The binder covers a broad surface of a beta-lactamase, running from a hydrophobic helix near the target's N-terminus across a group of loops that present aromatic rings, histidines, acidic side chains and exposed backbone. All structures and outcomes here come from a structure prediction model, not from measurement, and real binding may differ.

Target sequence: MKHLPAYIAIFLFCISAKVFSQTTQTNDTVYQSDQLIITRLSKHSYVHTSYLYTNSFGKVPCNGMIVLNKNEAVVFDTPANDTSTKELINWLQLKEKSKIKAIVPTHFHEDCLGGLKAFHQYQAPSYANNLTITLAKAQQYTLPTNGFTGELMLTVGGEKIYIRFFGEGHTKDNVVAYFPTDQILFGGCLIKELDATKGFLGDANVKVWSATVESIKKSYPGLKIVIPGHGEPGNIALLDYTIRLFSKE

Starting binder, a helical minibinder of 64 residues: GLAALYRSMDADERRQFEEFMRFFEDLFRRIAKAGGARRRKLLRQLPKLEDQFAYFIFHAARKR

The two are predicted to dock like this:
């Protein structure tokens, strides 16, 4: 253990990516503040990105999904906190003139439900895996009010969205959301961005994670867009990467 | 701080922390040896690794 301080010292000198940071800004960013970014990915579907803050090591970008159709919205994962969640709700109400039909946390961690109180103050219905509700209660988090087991189907402007538990992975409760009209999957933290590490494993089942993602891939053969819980959206290659990342566990 | 958090971790968490340190060491070594376009590509990986480590630290700290 002689080098713990050396590891910490090396780590604190991380090179800033700002020197080589160039954001290829696309026409697809539709809202941007210090707290929240919303980017259109397809006709009806958007990624929202907000931030968890650590005490000593910066901030964690966290993704969710919005589906908009015919003045209805369904939101998957809250923004990370109350402030960013109120910005999202205001954007939906004021800019998109949309009723929030549902907010769906996809697992129990704070990056998925940290803004749930604000959605409930807006009186948006919330849905989650029954196990998500149990785990959130054990953490003394705000609880989703409507539970389901296995699969939930919602509509957004008359189009169907499927929320489904395929098995354990990142956590024991993680679900994914599939919107067939846009052929888009919100994978949440179950799905890794390309070149990601394995991440936080404290609540994970690493032995079955690859099998869980294989089942998702098999179920959605026409999938065009995949949103990971953190980092850059992509396509079905994110499923392949995640499968490979955990295949030797 | 991070040192105190590390000392409070269980064996699996310490293994993950040490794996992150090796990833950072390897990335810095590769950046130091590279030039031009390869260095720029490697430098773009650094914020991704930082974000992943911050996520790990956030959750490890909350267990305490």
């Amino acid at each position: 253990m002689k080098h713990l301080p050396a590891y910490i010292a090396i780590f604190l000198f991380c090179i800033s990516a700002k020197v080589f940071s160039q954001t290829t800004q696309t026409n697809d960013t539709v809202y941007q503040s210090d707290q929240l970014i919303i980017t259109r990915l397809s006709k009806h579907s958007y990624v929202h990105t907000s931030y968890l803050y650590t005490n000593s090591f910066g901030k964690v970008p966290c993704n969710g999904m919005i589906v908009l159709n015919k003045n209805e919205a369904v939101v998957f994962d809250t923004p990370a906190n109350d402030t960013s969640t109120k910005e999202l709700i205001n954007w939906l109400q004021l800019k998109e003139k949309s009723k929030i039909k549902a907010i769906v946390p996809t697992h129990f961690h704070e990056d998925c439900l940290g803004g749930l109180k604000a959605f409930h103050q807006y009186q948006a219905p919330s849905y989650a895996n029954n196990l998500t509700i149990t785990l959130a209660k054990a953490q003394q988090y705000t609880l989703p009010t409507n539970g389901f087991t296995g699969e939930l189907m919602l509509t957004v402007g008359g189009e169907k969205i499927y929320i489904r538990f395929f098995g354990e992975g990142h956590t024991k409760d993680n679900v994914v959301a599939y919107f067939p009209t846009d052929q888009i999957l919100f994978g949440g933290c179950l799905i890794k961005e390309l070149d990601a590490t394995k991440g936080f494993l404290g609540d994970a089942n690493v032995k079955v994670w690859s099998a869980t993602v294989e089942s998702i891939k098999k179920s959605y053969p026409g999938l065009k867009i995949v949103i990971p819980g953190h980092g850059e959206p992509g396509n079905i290659a994110l499923l392949d990467y995640t499968i490979r990342l955990f295949s030797k566990e | 701080g991070l040192a105190a958090l590390y000392r409070s971790m269980d064996a699996d968490e310490r293994r993950q922390f040490e794996e992150f340190m090796r990833f950072f060491e390897d990335l810095f070594r590769r950046i130091a040896k590279a030039g031009g376009a390869r260095r720029r590509k490697l430098l773009r990986q650094l914020p991704k690794l930082e974000d992943q480590f911050a996520y790990f630290i956030f959750h490890a700290a909350r267990k305490r």

Each design is made from the incumbent, the best design so far, and compared with it. Replacement positions always refer to the binder.

The first design changes Q to D at position 52, in helix 3, and is predicted to be very helpful. Both residues hydrogen bond to the backbone and side chain of target T197, though aspartate gives up contact with target A196. Nearby, binder K48 gains a salt bridge to target D195 and a hydrogen bond to the backbone of target L194. The shorter side chain may seat the helix better against this loop. This design becomes the incumbent.

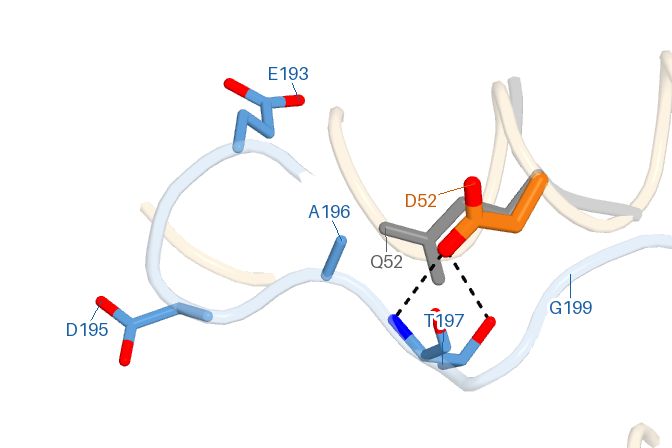
Q to D at position 52, with the old side chain gray, the new one orange, and target residues including D195, A196 and T197 blue. The close-ups each come from a single predicted structure, whose polar contacts are dashed; a bond that most other predictions lack is treated as absent in the text.

Changing D to Y at position 51 and F to V at position 53 has a negative predicted effect. Y51 trades a salt bridge with target K18 for contacts with target V60, E193 and H230, while V53 meets target F11 instead of F57. The binder shifts as a whole, and neither replacement can be blamed alone.

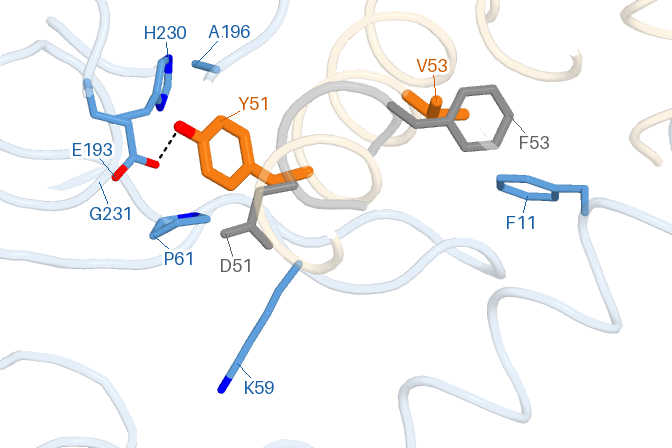
D to Y at position 51 and F to V at position 53, with target F11, P61, E193 and H230.

With Y to K at position 55 and H to Y at position 59, the design is much less likely to bind, by the model. Y55 sits among target L52, V60, H170, F200 and H230 and hydrogen bonds to target H109 and D111. Lysine forms a salt bridge with D111 but loses most of that packing, and Y59 leaves target H109 and F200 for E110 and D111. The new polar contacts apparently cannot make up for the lost ring packing.

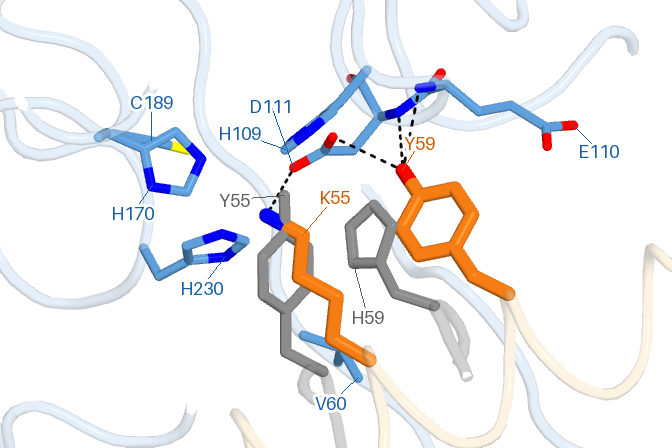
Y to K at position 55 and H to Y at position 59, with target V60, H109, E110, D111 and H230.

Replacing D with S at position 52 is predicted to be very harmful. Serine still bonds to the side chain of target T197 but no longer to its backbone, and binder Y55 loses its hydrogen bond to target H109. Since glutamine makes both T197 bonds and also trails aspartate, the advantage probably lies in aspartate's combination of length and charge.

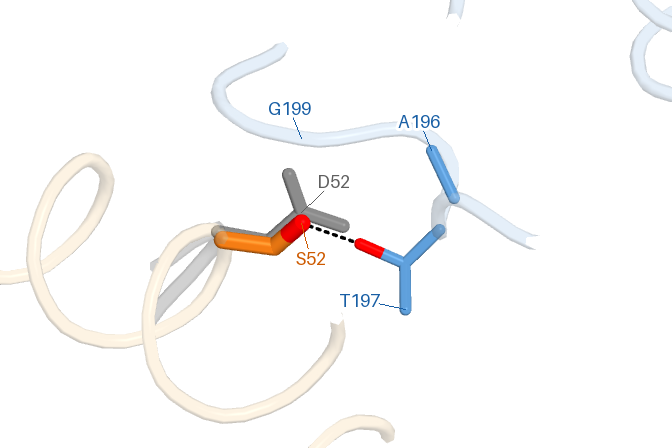
D to S at position 52, with target A196, T197 and G199.

The predicted effect of Q to L at position 45, in helix 3, is positive. Glutamine only grazes target D195, whereas leucine rests against it, perhaps sheltering its salt bridge with binder K48. L45 joins D52 in the incumbent.

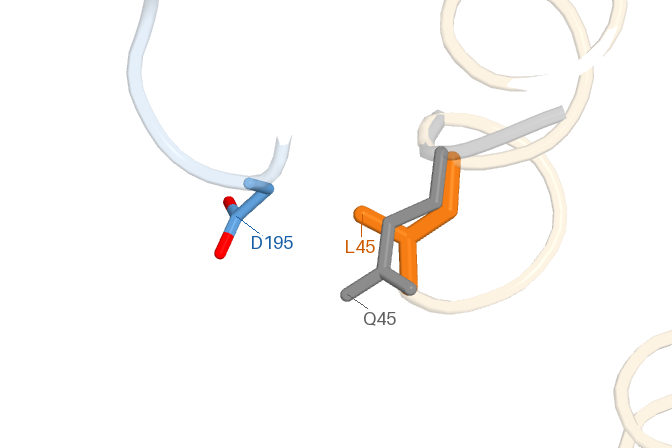
Q to L at position 45, with target D195.

Changing F to Y at position 53 is predicted to be harmful. Phenylalanine lies against target L12 and F57, but tyrosine loses F57 and scarcely reaches L12. A hydroxyl seems poorly suited to this hydrophobic patch.

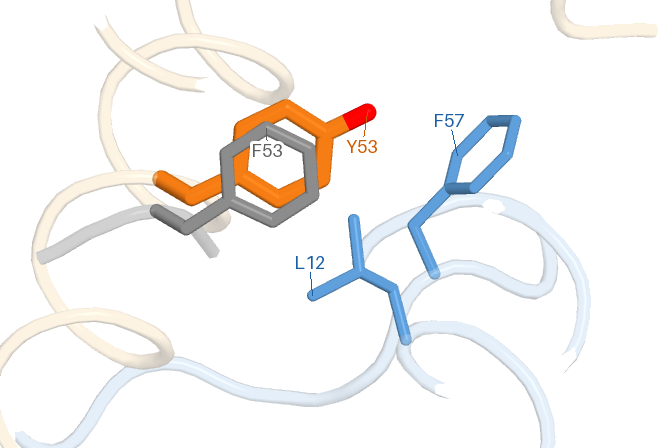
F to Y at position 53, with target L12 and F57.

A design with R to L at position 22 and R to G at position 62 is less likely to bind, by the model. Position 22, in helix 2, makes no lasting target contact with either residue. Glycine removes the salt bridge from R62 to target E110 and may loosen the end of helix 3, making it the likelier cause, though it is not tested alone.

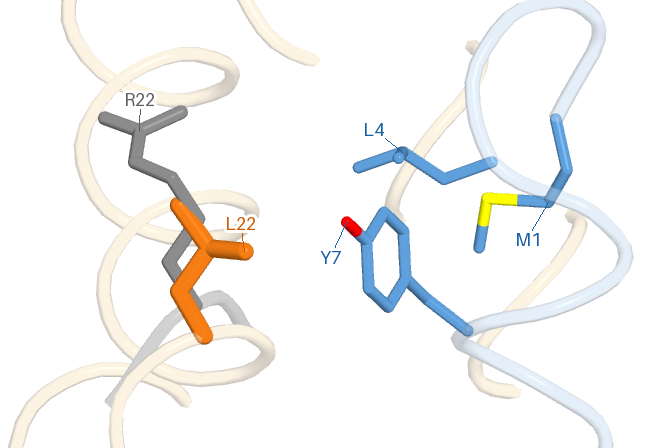
R to L at position 22, with target M1, L4 and Y7.

Replacing F with Y at position 58 is predicted to be harmless. The ring stays against target L52, and packing with target E110 gives way to a hydrogen bond, apparently an even trade. The incumbent keeps F58.

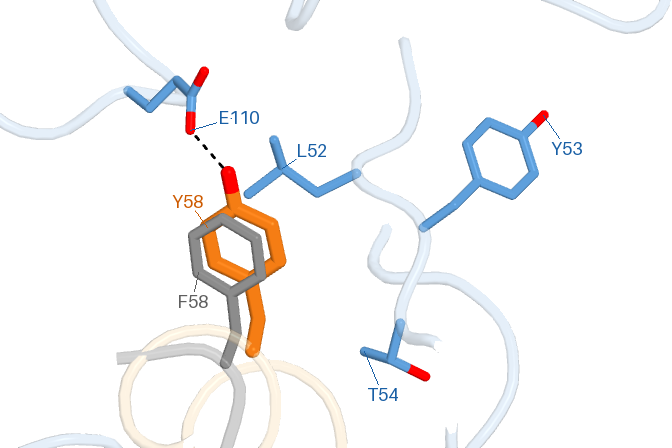
F to Y at position 58, with target L52, T54 and E110.

Together, Q to E at position 16 and F to H at position 56 have a strongly negative predicted effect. In the incumbent, Q16 hydrogen bonds to the backbone of target G199 and touches target L201, while F56 brushes target F200. The model cannot place the variant with confidence, so its contacts are unknown. Glutamate lacks the hydrogen bond donor of glutamine's amide, which is one possible explanation.

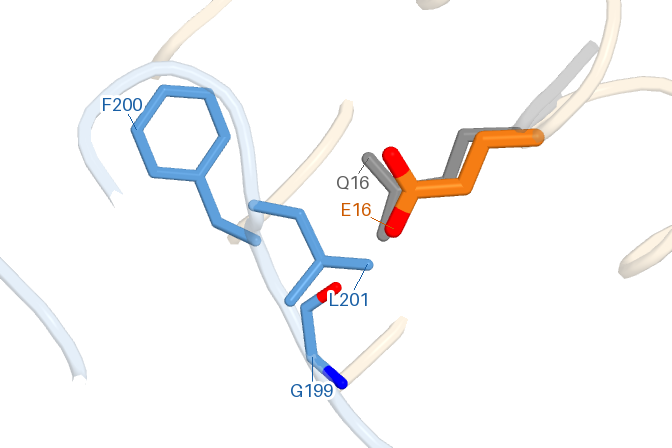
Q to E at position 16, laid onto the incumbent's pose, with target G199, F200 and L201.

Changing E to P at position 50 is predicted to be very harmful. Glutamate lies against target F57, and no reliable placement emerges with proline. Proline cannot donate a backbone hydrogen bond and probably distorts helix 3, which carries much of the interface.

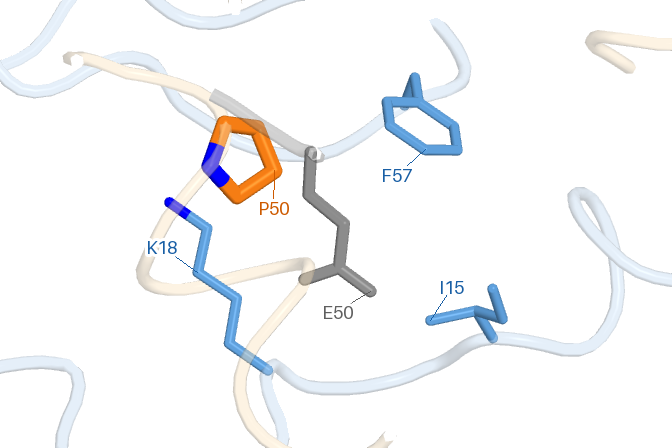
E to P at position 50, laid onto the incumbent's pose, with target I15, K18 and F57.

The predicted effect of E to K at position 25, in helix 2, is neutral. Glutamate only skims target Y7 and lysine finds no stable partner, so charge seems to matter little here. E25 stays.

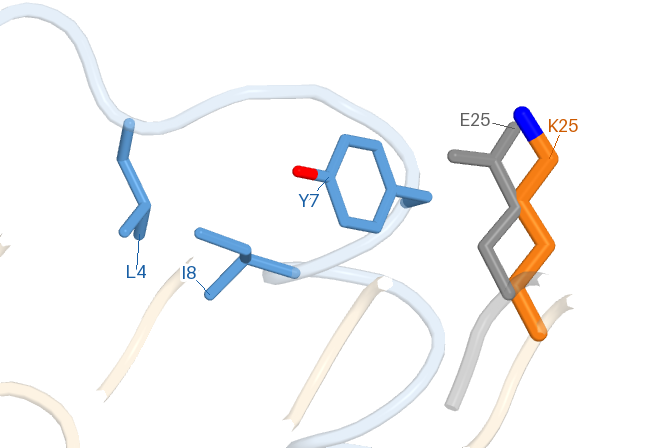
E to K at position 25, with target L4, Y7 and I8.

With R to W at position 44, in helix 3, the design is much less likely to bind, by the model. Neither residue holds a target contact, so direct contacts do not explain the result. The cost may be indirect, as binder K48 switches its salt bridge from target D195 to E193.

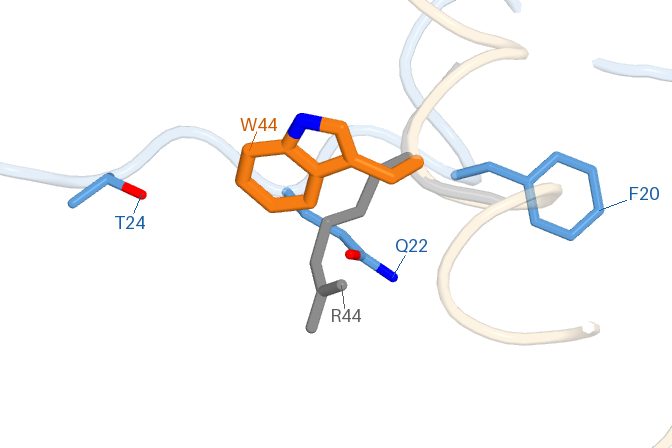
R to W at position 44, with target F20, Q22 and T24.

Replacing E with F at position 25 is predicted to be harmless. The ring settles against target Y7 and F11, yet the added hydrophobic contact brings no clear benefit, and the incumbent is unchanged.

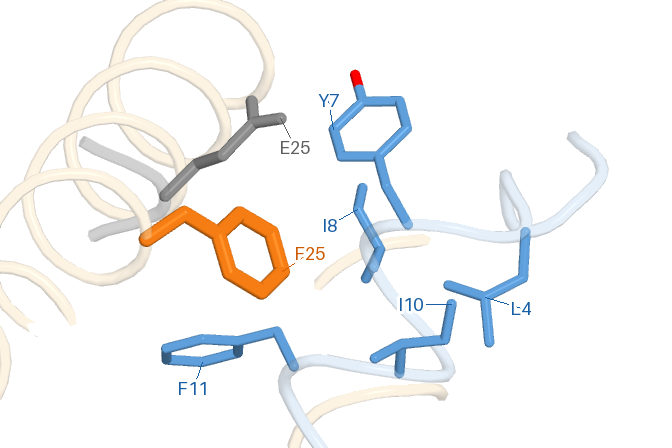
E to F at position 25, with target Y7, I8 and F11.

Combining Q to W at position 16 with L to I at position 46 is predicted to be very harmful. The variant's binding position is too uncertain to read contacts from. Tryptophan may be too bulky for the place Q16 occupies beside target G199 and L201. L46 has no regular target contact, but a beta-branched isoleucine there could disturb the binder's own fold.

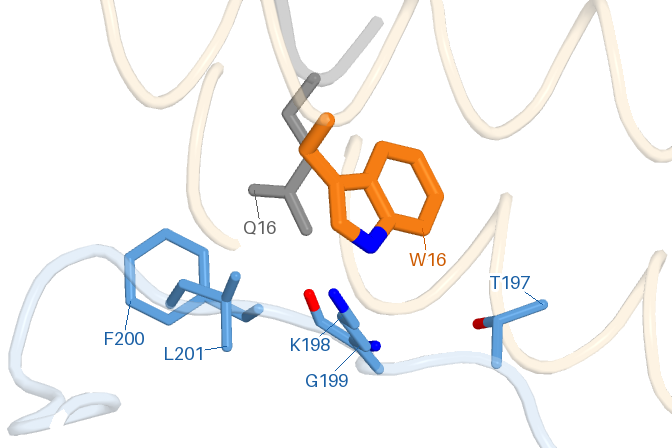
Q to W at position 16, with target G199, F200 and L201.

Changing K to H at position 48 has a strongly negative predicted effect. Histidine touches target E193 and D195 and hydrogen bonds to E193, but it loses lysine's salt bridge to D195 and its bond to the backbone of target L194. This acidic loop appears to favor a long, positively charged side chain.

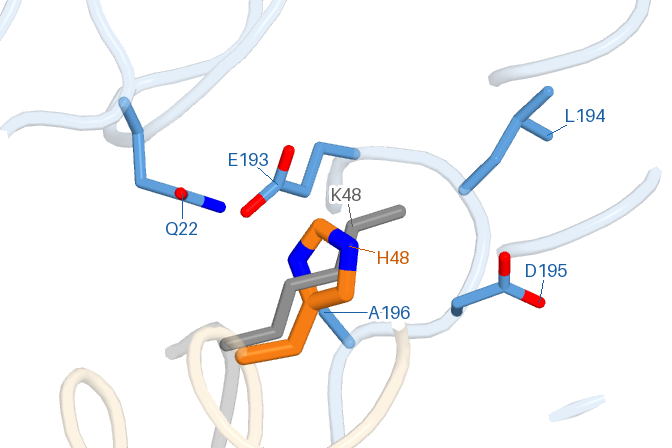
K to H at position 48, with target E193, L194 and D195.

A design with E to Y at position 50 and A to E at position 61 is more likely to bind, by the model. Tyrosine keeps the contact with target F57 and extends to target I15 and S16. Near the end of helix 3, where alanine has no steady partner, E61 meets target T54 and N55 and hydrogen bonds to the backbone of target N55 and S56 and to the S56 side chain. Either replacement or both could account for the gain, and both enter the incumbent.

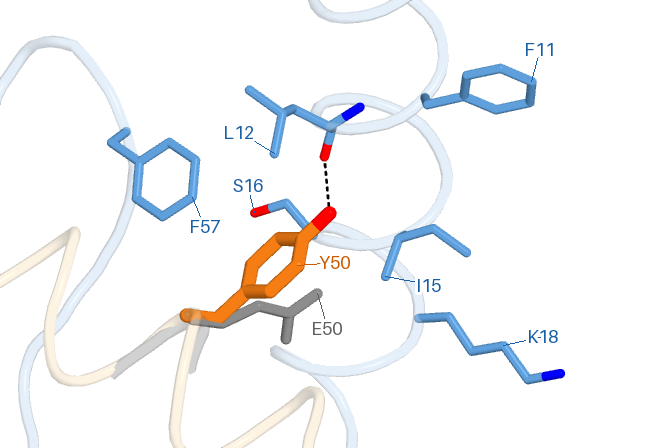
E to Y at position 50, with target I15, S16 and F57.

Pairing Q to I at position 16 with K to H at position 48 is predicted to be very harmful. Isoleucine loses the hydrogen bond to target G199, and histidine again gives up the bond to target L194 and the salt bridge to target D195. H48 is already costly alone, so the share due to I16 is unclear.

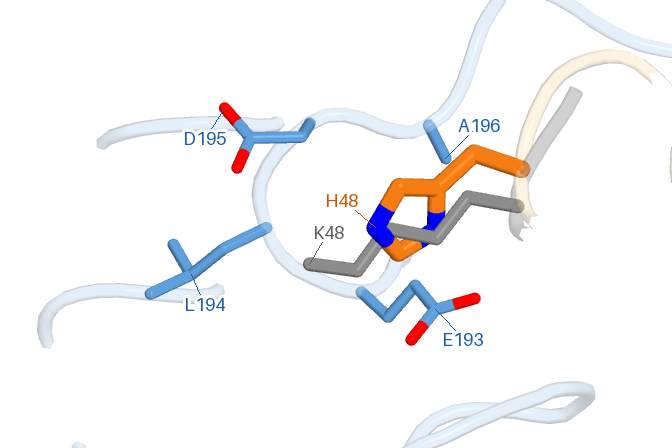
K to H at position 48, with target E193, L194, D195 and A196.

The best design overall carries Q to L at position 45, E to Y at position 50, Q to D at position 52 and A to E at position 61. By the model, it is much more likely to bind than the start, and its interface is predicted with confidence.

Final sequence: GLAALYRSMDADERRQFEEFMRFFEDLFRRIAKAGGARRRKLLRLLPKLYDDFAYFIFHAERKR

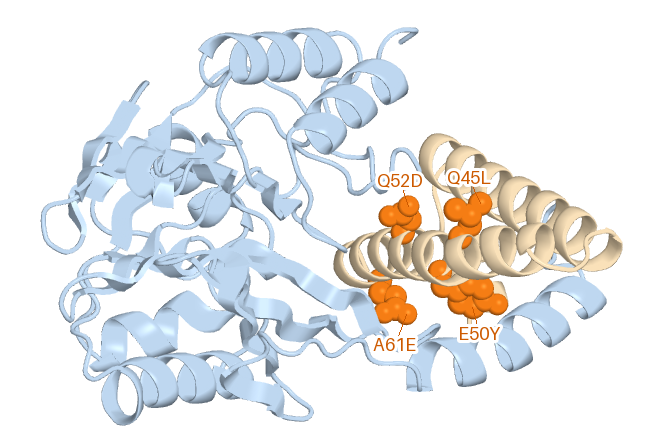
The final complex, with the target pale blue, the binder pale orange, and side chains that differ from the start as orange spheres.

The predictions favor a binder whose helix 3 grips the target loop from E193 to T197, with lysine at position 48 paired to target D195, leucine beside it at 45, and aspartate at 52 bonded to target T197. Further along, they favor phenylalanine at 53 against target F57. Evidence from paired replacements also supports tyrosine at 55 in the histidine-lined pocket, histidine at 59, arginine at 62 facing target E110, tyrosine at 50 together with glutamate at 61, and glutamine at 16 reaching the backbone of target G199. Position 25 tolerates acidic, basic or aromatic side chains, and 58 accepts phenylalanine or tyrosine. The predictions disfavor proline within helix 3, serine at 52, a hydroxyl on the ring at 53, tryptophan at 44, and changes that cost binder K48 its salt bridge to target D195.